The starting design was a 94-residue minibinder that laid its first and third helices against nuclear transport factor 2 from Hexamita inflata. All structures and outcomes described here were computed, and no binding was measured.

Target sequence: MNFDTLAQQFTQFYYSVFSVRQQRVTLINNYMPQCNAVYNGRLYKDHAGLNQLFSARFALGDLQINPTSICACPAGDAVMINVLGNLVEQTGLRAIFSQSFLLVGDGAGNFSIMSDIFAIEMLPEVQQQQMQ

Starting binder sequence: MKEEERKELIRYISRKLWEIEDEVADLLEEILEGDFSKEEKKEKIEDNAKKFFEAIKKLFKKAKGYPEAQKLIKKFFKLIPDKLKDFTKEFIED

Backbone model:
């Protein structure tokens, strides 16, 4: 198993769907029915918790998501993926984020999210990057 | 000194807009978790929508003369009502 390739493919898929407001909720199907998702320290359990998280907490619109570091590590039969990056909300607000996934396999080459830790922090100096 | 003033204003506006997003999320979670009637849920959304609109309007006025700050705020006038409308259709109206 090539963990780096898995991490690249998974994160490309995940963020391509997550970035589109109307499609975002479909990612719930990629989580184990009994999963833990943590958003800035708040725990949302199982698909019911994810429905609450995706319906209430996530951004008002589309996102532009730019992963800058993607790392993978085997964890027994699971794979841990760590992502650092930045994002721009449709509103124009900018943030940095970190996200960790624990992916568990089904024995047939498919993976589902058992654990997800997502942290986001506002970037107060968004304007300097454009330079004029 | 104008550049430092501009940076401080952008930082302040950005922080306030993030706070408004959190308040919207808090409202929606309260509605999903709470034991409210359909009418109570709609009233909560209407009352808070007025509050969000006034908060956004105050920020827009504070950003007068700073087009990049006003551009940042301007999208909230549409995106927040759109989010509240979509939420109402999905989770409140049967």
């Amino acid at each position: 198993m090539n963990f780096d390739t898995l991490a690249q493919q998974f994160t490309q898929f995940y963020y391509s769907v997550f970035s589109v407001r109307q499609q975002r909720v479909t990612l719930i199907n990629n989580y184990m029915p009994q999963c833990n998702a943590v958003y800035n320290g708040r725990l949302y359990k199982d698909h019911a918790g994810l429905n609450q998280l995706f319906s209430a907490r996530f951004a008002l619109g589309d996102l532009q998501i730019n992963p800058t570091s993607i790392c993978a590590c085997p964890a027994g039969d699971a794979v841990m993926i760590n992502v650092l990056g930045n994002l721009v909300e449709q509103t124009g607000l900018r943030a940095i984020f970190s996200q960790s996934f624990l992916l568990v396999g089904d024995g047939a080459g498919n993976f589902s999210i058992m654990s997800d830790i997502f942290a986001i922090e506002m970037l107060p100096e968004v304007q300097q990057q454009q330079m004029q | 000194m104008k550049e430092e003033e501009r940076k401080e204003l952008i930082r302040y506006i950005s922080r306030k807009l993030w706070e408004i997003e959190d308040e919207v999320a808090d409202l929606l979670e309260e509605i999903l978790e709470g034991d409210f009637s359909k009418e109570e849920k709609k009233e909560k959304i209407e009352d808070n929508a007025k509050k969000f609109f006034e908060a956004i309007k105050k920020l827009f006025k504070k950003a007068k003369g700073y087009p990049e700050a006003q551009k940042l705020i301007k999208k909230f006038f549409k995106l927040i009502p759109d989010k509240l409308k979509d939420f109402t259709k999905e989770f409140i109206e049967d």

On the binder's first helix, Leu17 and Trp18 rested on target Leu93, with Trp18 also reaching target Ala95 and Met122. Further along, Asp26 and Glu29 formed salt bridges with target Arg42 and Arg57. The third helix covered the target's Gln90 to Leu93 stretch and touched its Leu60, Ser55 and Arg21.

The first round introduced Arg11Lys and Glu21Lys into the binder, and the model suggested higher affinity. Lys11 touched target Pro124 just as the arginine had. Glu21 had sat close to the like-charged target Glu89, whereas Lys21 formed a salt bridge with it. Turning repulsion into attraction was the likelier source of the gain, though neither mutation was tried alone. The variant became the current lead.

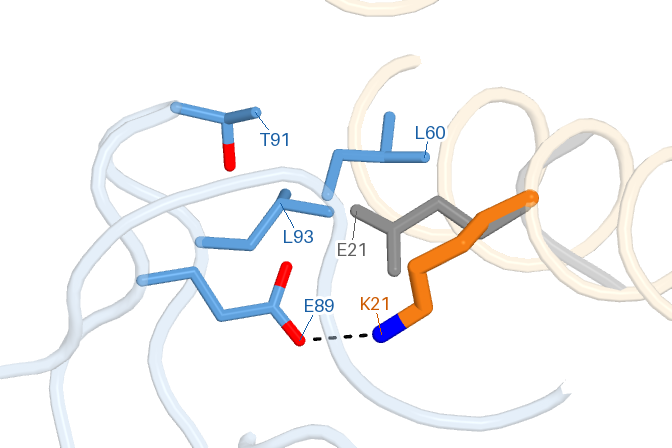
Glu21Lys is shown near target Leu60, Glu89, Thr91 and Leu93, with the old side chain gray, the new one orange and target residues blue. Only one of the repeated predictions is pictured each time, with dashes for its possible hydrogen bonds; only those that persist from model to model count as bonds in the text.

Following Ser14Tyr, Glu33His and Leu79Val, the complex showed improved predicted binding. Tyr14 offered target Met122 an aromatic ring in place of a small hydroxyl side chain. His33 hydrogen-bonded to target Gln52, which the glutamate had only grazed, while Val79 kept target Thr91 but left Gln90. Better packing and the new bond may both have helped, and all three mutations were carried forward.

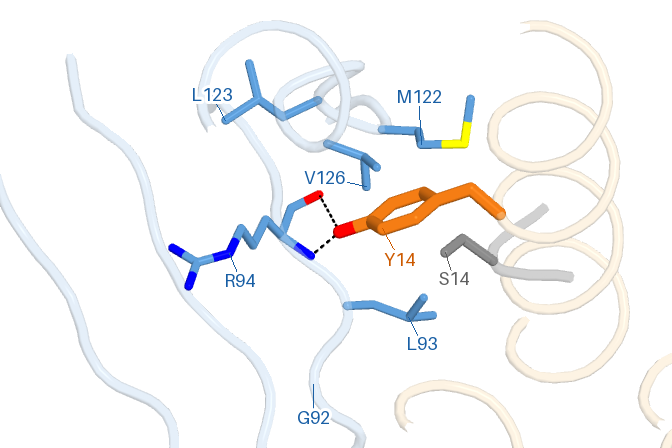
Ser14Tyr is shown beside target Leu93, Arg94 and Met122.

For Lys75Asp, Ile80Val and Phe91Leu, the model expected binding to fall sharply. Each side chain became smaller: Asp75 and Val80 scarcely reached target Thr91 and Leu60, and Leu91 lost target Ser55. The third helix probably suffered from thinner packing at several points, and the lead was retained.

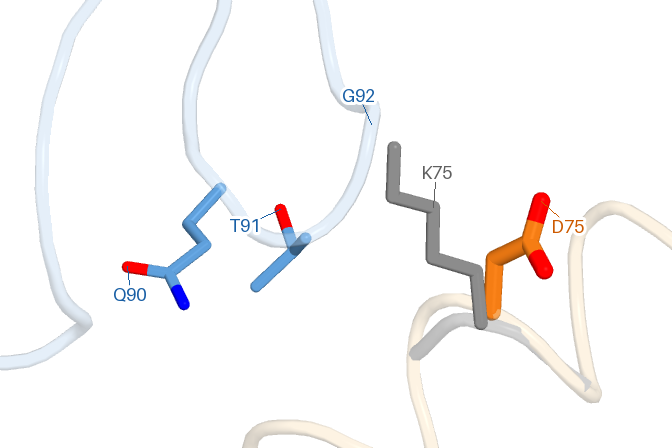
Lys75Asp is shown beside target Gln90, Thr91 and Gly92.

The Lys7Arg, Glu68Pro, Lys83Ser and Glu90Ile variant roughly kept its predicted affinity. Ser83 removed a positive charge near target Arg21 and hydrogen-bonded to the backbone of target Ala59. Ile90 gave up a salt bridge to that arginine, but binder Asp86 gained one, while Arg7 and Pro68 only brushed the target. Gains and losses may have cancelled, and the lead stayed unchanged.

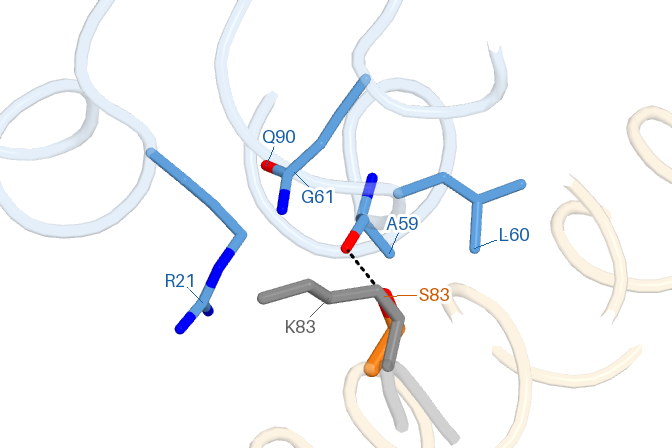
Lys83Ser is shown near target Arg21, Ala59 and Leu60.

The next round combined Tyr14Phe, Leu17Gln, Glu29Pro and Phe91Gly, and the model suggested far lower affinity. No reliable pose emerged, so the new contacts could not be read. Proline removed the charge that had paired with target Arg42 and Arg57 and may have distorted the helix, while glutamine put a polar group at a site facing target Leu93. The set was dropped.

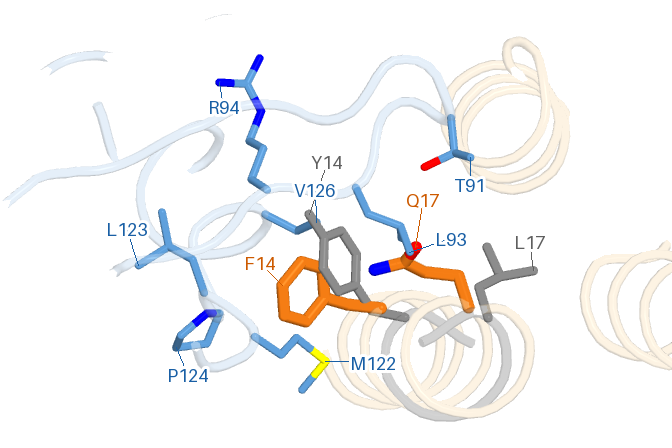
Tyr14Phe and Leu17Gln are overlaid on the earlier design's pose near target Leu93 and Met122.

Following Leu17Phe and Val24Ala, predicted binding was severely impaired, again with no dependable pose. Leu17 had packed against target Leu93 and Val24 against target Leu60. Enlarging one hydrophobic side chain while shrinking the other may have spoiled the fit, and neither was kept.

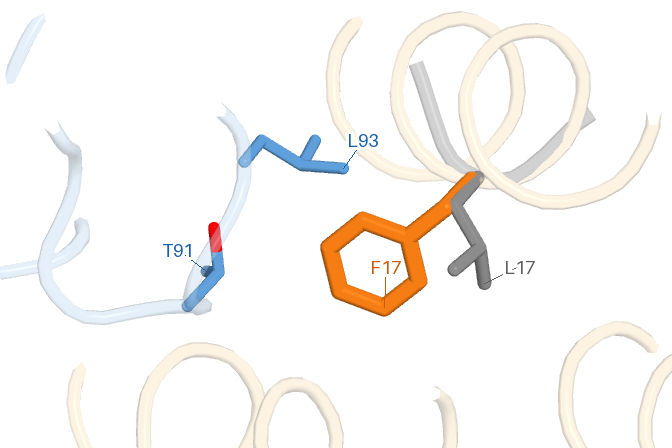
Leu17Phe is overlaid on the earlier design's pose beside target Thr91 and Leu93.

For Tyr14Ser, His33Glu and Lys41Gln, binding was expected to drop steeply. Ser14 made only glancing contact with target Met122, and Glu33 lost the hydrogen bond to target Gln52. Position 41, on the second helix, had no steady target contact in either form. The result supported the two earlier mutations as a pair without separating them, and the lead stood.

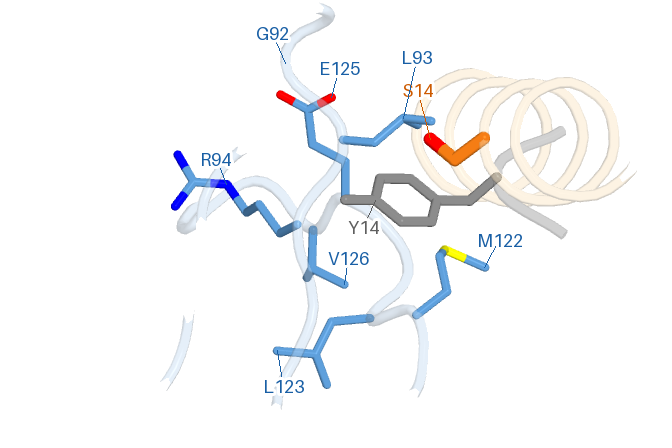
Tyr14Ser is shown near target Leu93, Met122 and Glu125.

The Arg6Tyr and Leu32Lys variant lost much of its predicted affinity. Tyr6 found a new contact with target Met131, and Lys32 hydrogen-bonded to target Ser55, but the leucine's packing against target Gln52 and Ser55 disappeared. The new contacts apparently made a poor substitute, and the variant was set aside.

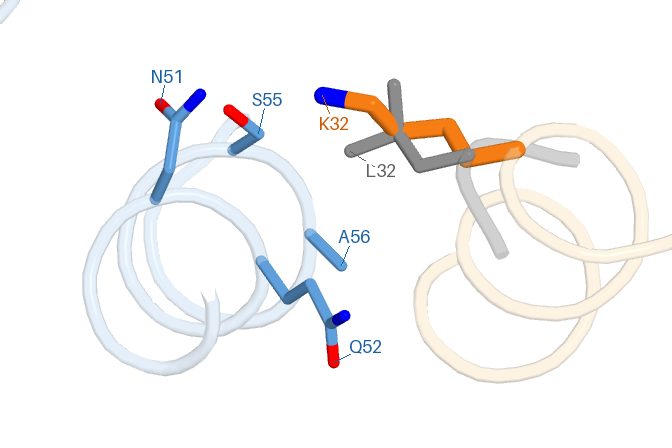
Leu32Lys is shown near target Gln52, Ser55 and Ala56.

With Leu17Phe and Ala25Gly, the model suggested much weaker affinity. Phe17 reached both target Leu93 and Met122, but the pose shifted, and binder Trp18 came away from target Leu93 and Ala95. Gly25 scarcely touched target Arg57, on which the alanine had rested. The larger ring may have displaced the helix, or glycine may have loosened it. Both mutations were discarded.

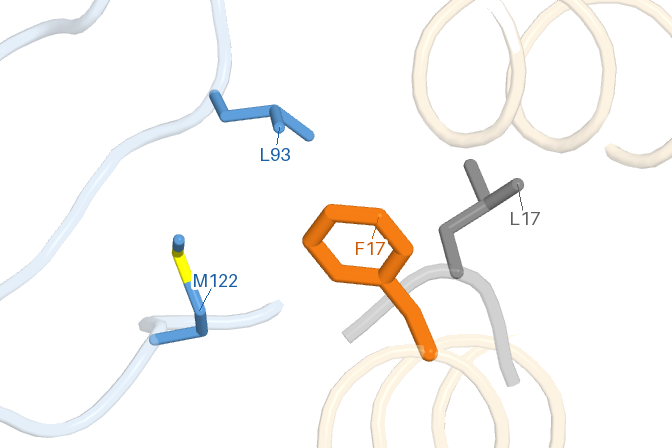
Leu17Phe is shown with target Leu93 and Met122.

Following Phe76Leu, Ile80Tyr and Lys83Val, modelled binding was far poorer. Leu76 kept target Thr91 but lost Leu93, and Tyr80 left target Leu60 without finding another partner. Val83 packed against target Ala59 and Leu60, which seemingly could not offset those hydrophobic losses. The current lead remained.

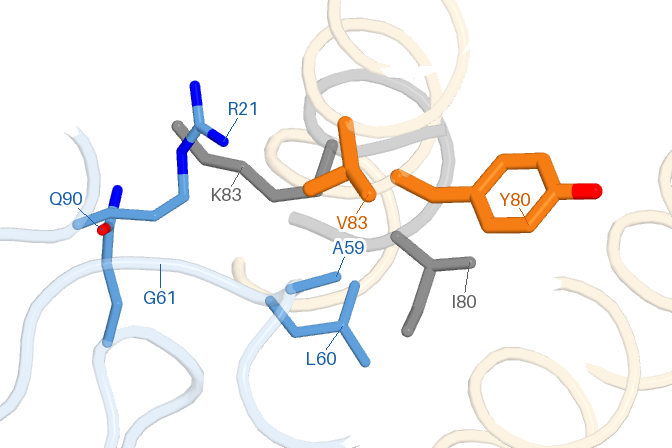
Lys83Val and Ile80Tyr are shown near target Ala59, Leu60 and Gly61.

For Lys21Glu, Glu29Asn, Phe76Ile and Lys83Arg, the model expected a large fall in binding and could not place the binder reliably. The set returned an acid to the site facing target Glu89, removed the charge facing target Arg42 and Arg57, and took away the ring covering target Leu93. Any of these could have contributed, and the variant was dropped.

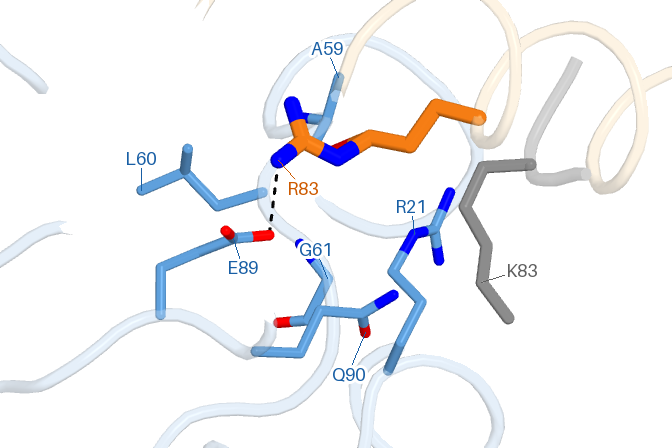
Lys83Arg is shown near target Arg21, Leu60 and Gln90.

The Arg15Glu, Glu19Asp, Asp22Glu and Lys83Arg variant gained predicted affinity. Asp22 had only grazed target Arg57, but the longer Glu22 formed a salt bridge with it and a hydrogen bond to target Tyr39. Glu15 packed against target Met122, and Asp19 stayed clear of the interface. Arg83 still lay near the like-charged target Arg21, although binder Asp86 regained its bridge there. The extra reach of Glu22 was a plausible but untested explanation, and all four mutations entered the current lead.

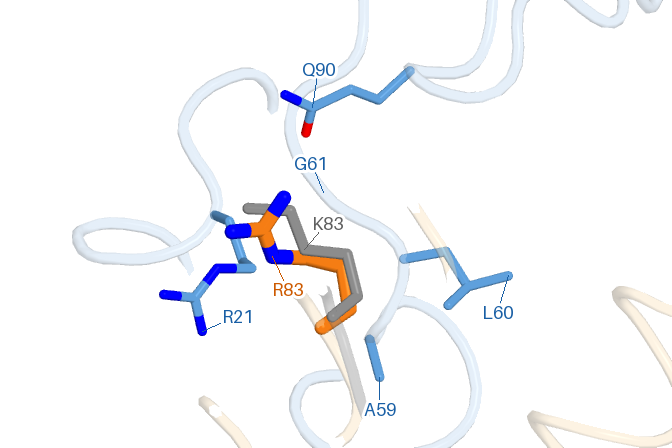
Lys83Arg is shown with target Arg21, Ala59, Leu60 and Gly61.

With Lys21Glu, Leu28Arg, Phe76Met and Asp86Tyr, the model suggested far lower affinity and gave no trustworthy pose. These mutations removed the charges paired with target Glu89 and Arg21, and put a bulky cation where leucine had packed against target Ala56. Met76 also replaced the ring over target Leu93. The causes could not be separated, and the lead was retained.

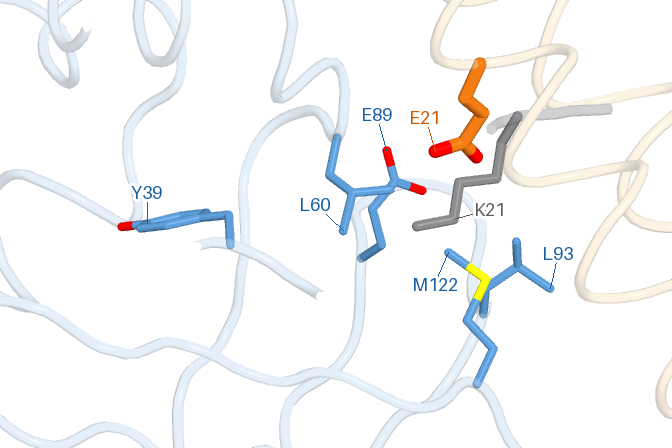
Lys21Glu is shown near target Leu60, Glu89 and Leu93.

Following Ile10Asp, Glu29Asp and Phe87Leu, predicted binding was greatly impaired. Asp10 lost the isoleucine's packing against target Glu125 and Gln129, perhaps repelled by the glutamate. The shorter Asp29 held target Tyr44 and Arg57 but no longer bridged to Arg42. Position 87 was marginal before and after, so the other two were the likelier causes. None was carried forward.

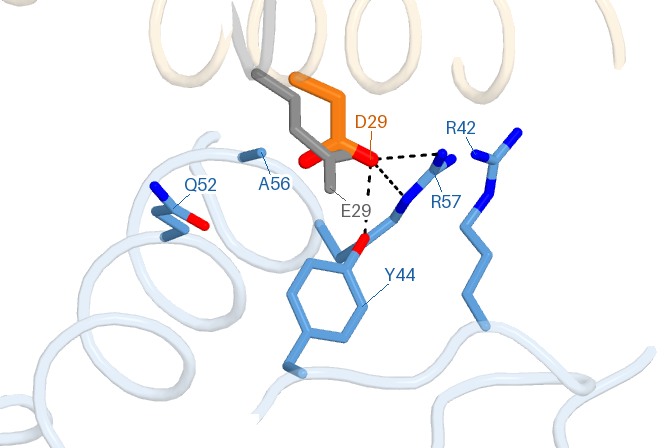
Glu29Asp is shown among target Arg42, Tyr44 and Arg57.

For Leu32Ser, Lys75Asn and Asp86Trp, the model expected binding to fall a long way. Ser32 scarcely reached target Gln52, and Trp86 lay against target Arg21 without the aspartate's salt bridge. Asn75 added a hydrogen bond to the backbone of target Thr91, apparently too little to compensate. The lead did not change.

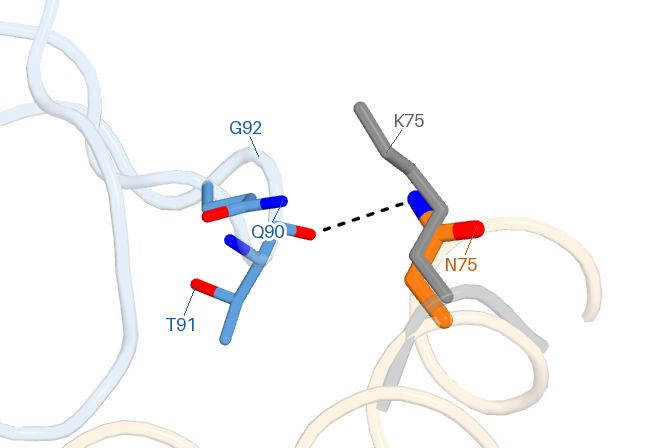
Lys75Asn is shown beside target Gln90, Thr91 and Gly92.

The Ile10Met and Tyr14Ser variant kept about the same predicted affinity. Met10 retained target Glu125, and Ser14 still touched target Met122, but the tyrosine's contacts with target Glu125, Gln128 and Gln129 vanished. So did the bridge from binder Glu29 to target Arg42. The contacts did not explain why this cost so little, but Tyr14 seemed dispensable in this setting. The lead was kept.

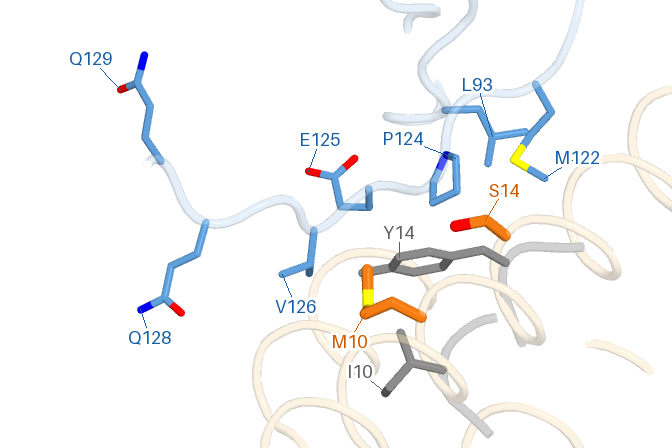
Tyr14Ser and Ile10Met are shown near target Met122, Glu125, Gln128 and Gln129.

With Lys7Pro, Lys11Arg and Glu29Lys, the model suggested much lower affinity. Position 7 remained peripheral, and Arg11 gained a salt bridge to target Glu125. Lys29 still hydrogen-bonded to target Tyr44, but it lost the bridges to target Arg42 and Arg57 and brought a positive charge close to Arg42. That reversal probably dominated, and the variant was discarded.

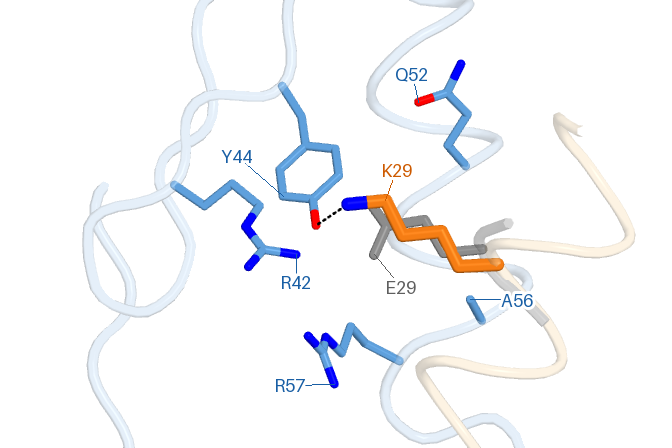
Glu29Lys is shown among target Arg42, Tyr44 and Arg57.

Following Lys7Ala, Leu17Phe, Leu32Lys and Phe91Ile, modelled binding was far weaker, and the pose was unresolved. Leu17, Leu32 and Phe91 had packed against target Leu93, Gln52 and Ser55, respectively. Each had been replaced in earlier unfavorable rounds, which suggested that these side chains suited their sites. The lead stood.

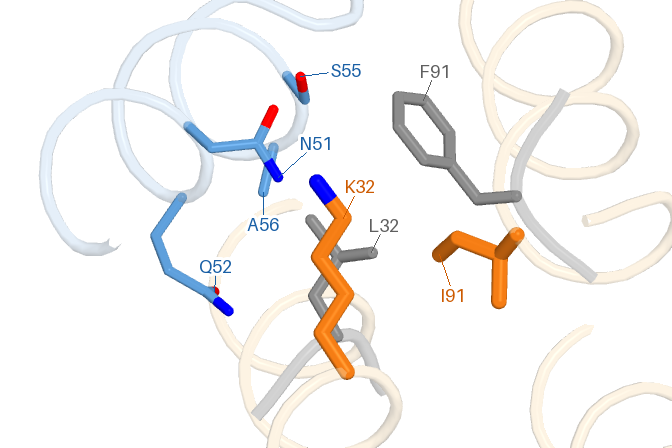
Leu32Lys and Phe91Ile are overlaid on the earlier design's pose near target Gln52, Ser55 and Ala56.

For Arg6Gln and Ala25Phe, binding was expected to decline sharply. Gln6 lost only a faint contact with target Gln129. Phe25 packed against target Leu60 instead of Arg57, and binder Val24 lost its own contact with that leucine. The ring was probably too large for the alanine's site, and the variant was dropped.

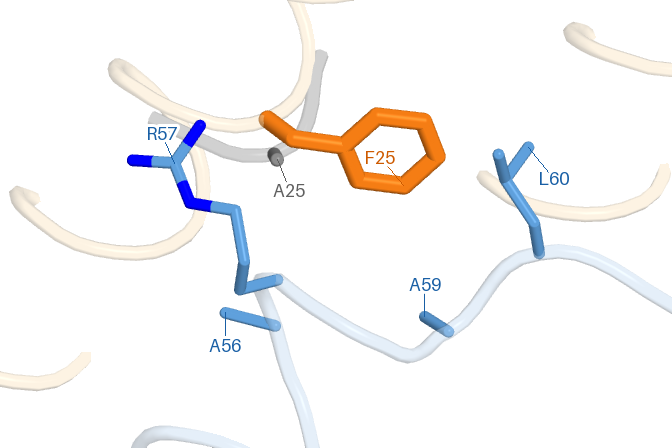
Ala25Phe is shown near target Ala56, Arg57 and Leu60.

The best design was therefore the lead from the twelfth round, with a confidently modelled interface and far better predicted binding than the start. It carried Arg11Lys, Ser14Tyr, Arg15Glu, Glu19Asp, Glu21Lys, Asp22Glu, Glu33His, Leu79Val and Lys83Arg.

Final binder sequence: MKEEERKELIKYIYEKLWDIKEEVADLLEEILHGDFSKEEKKEKIEDNAKKFFEAIKKLFKKAKGYPEAQKLIKKFFKVIPDRLKDFTKEFIED

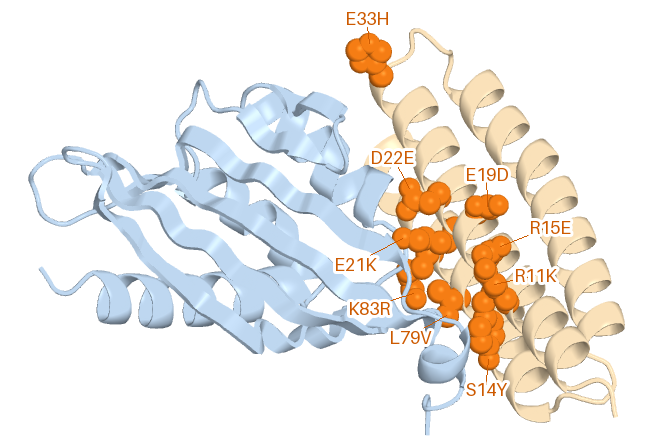
The whole final complex is shown with the target pale blue, the binder pale orange and the side chains that differ from the start as orange spheres.

Although mutations were always tested in groups, the predictions favored a consistent pattern of charge. Binder Lys21 complemented target Glu89, while Glu22, Asp26 and Glu29 served the basic patch of target Arg42 and Arg57, with glutamate apparently giving useful reach at 22 and 29. Target Arg21 was best met by an acid at binder position 86 or 90.

The predictions also favored closely fitted hydrophobic side chains: binder Leu17, Trp18 and Phe76 around target Leu93 and Met122, Val24 and Ile80 on target Leu60, and Leu28, Leu32 and Phe91 along the target helix bearing Gln52, Ser55 and Ala56. Alanine suited binder position 25 and lysine position 75, while positions 14 and 83 were more forgiving. The changes to avoid were an acid at binder position 21, anything shorter than glutamate or positively charged at 29, phenylalanine at 17 or 25, and polar replacements for the hydrophobic side chains that packed against the target.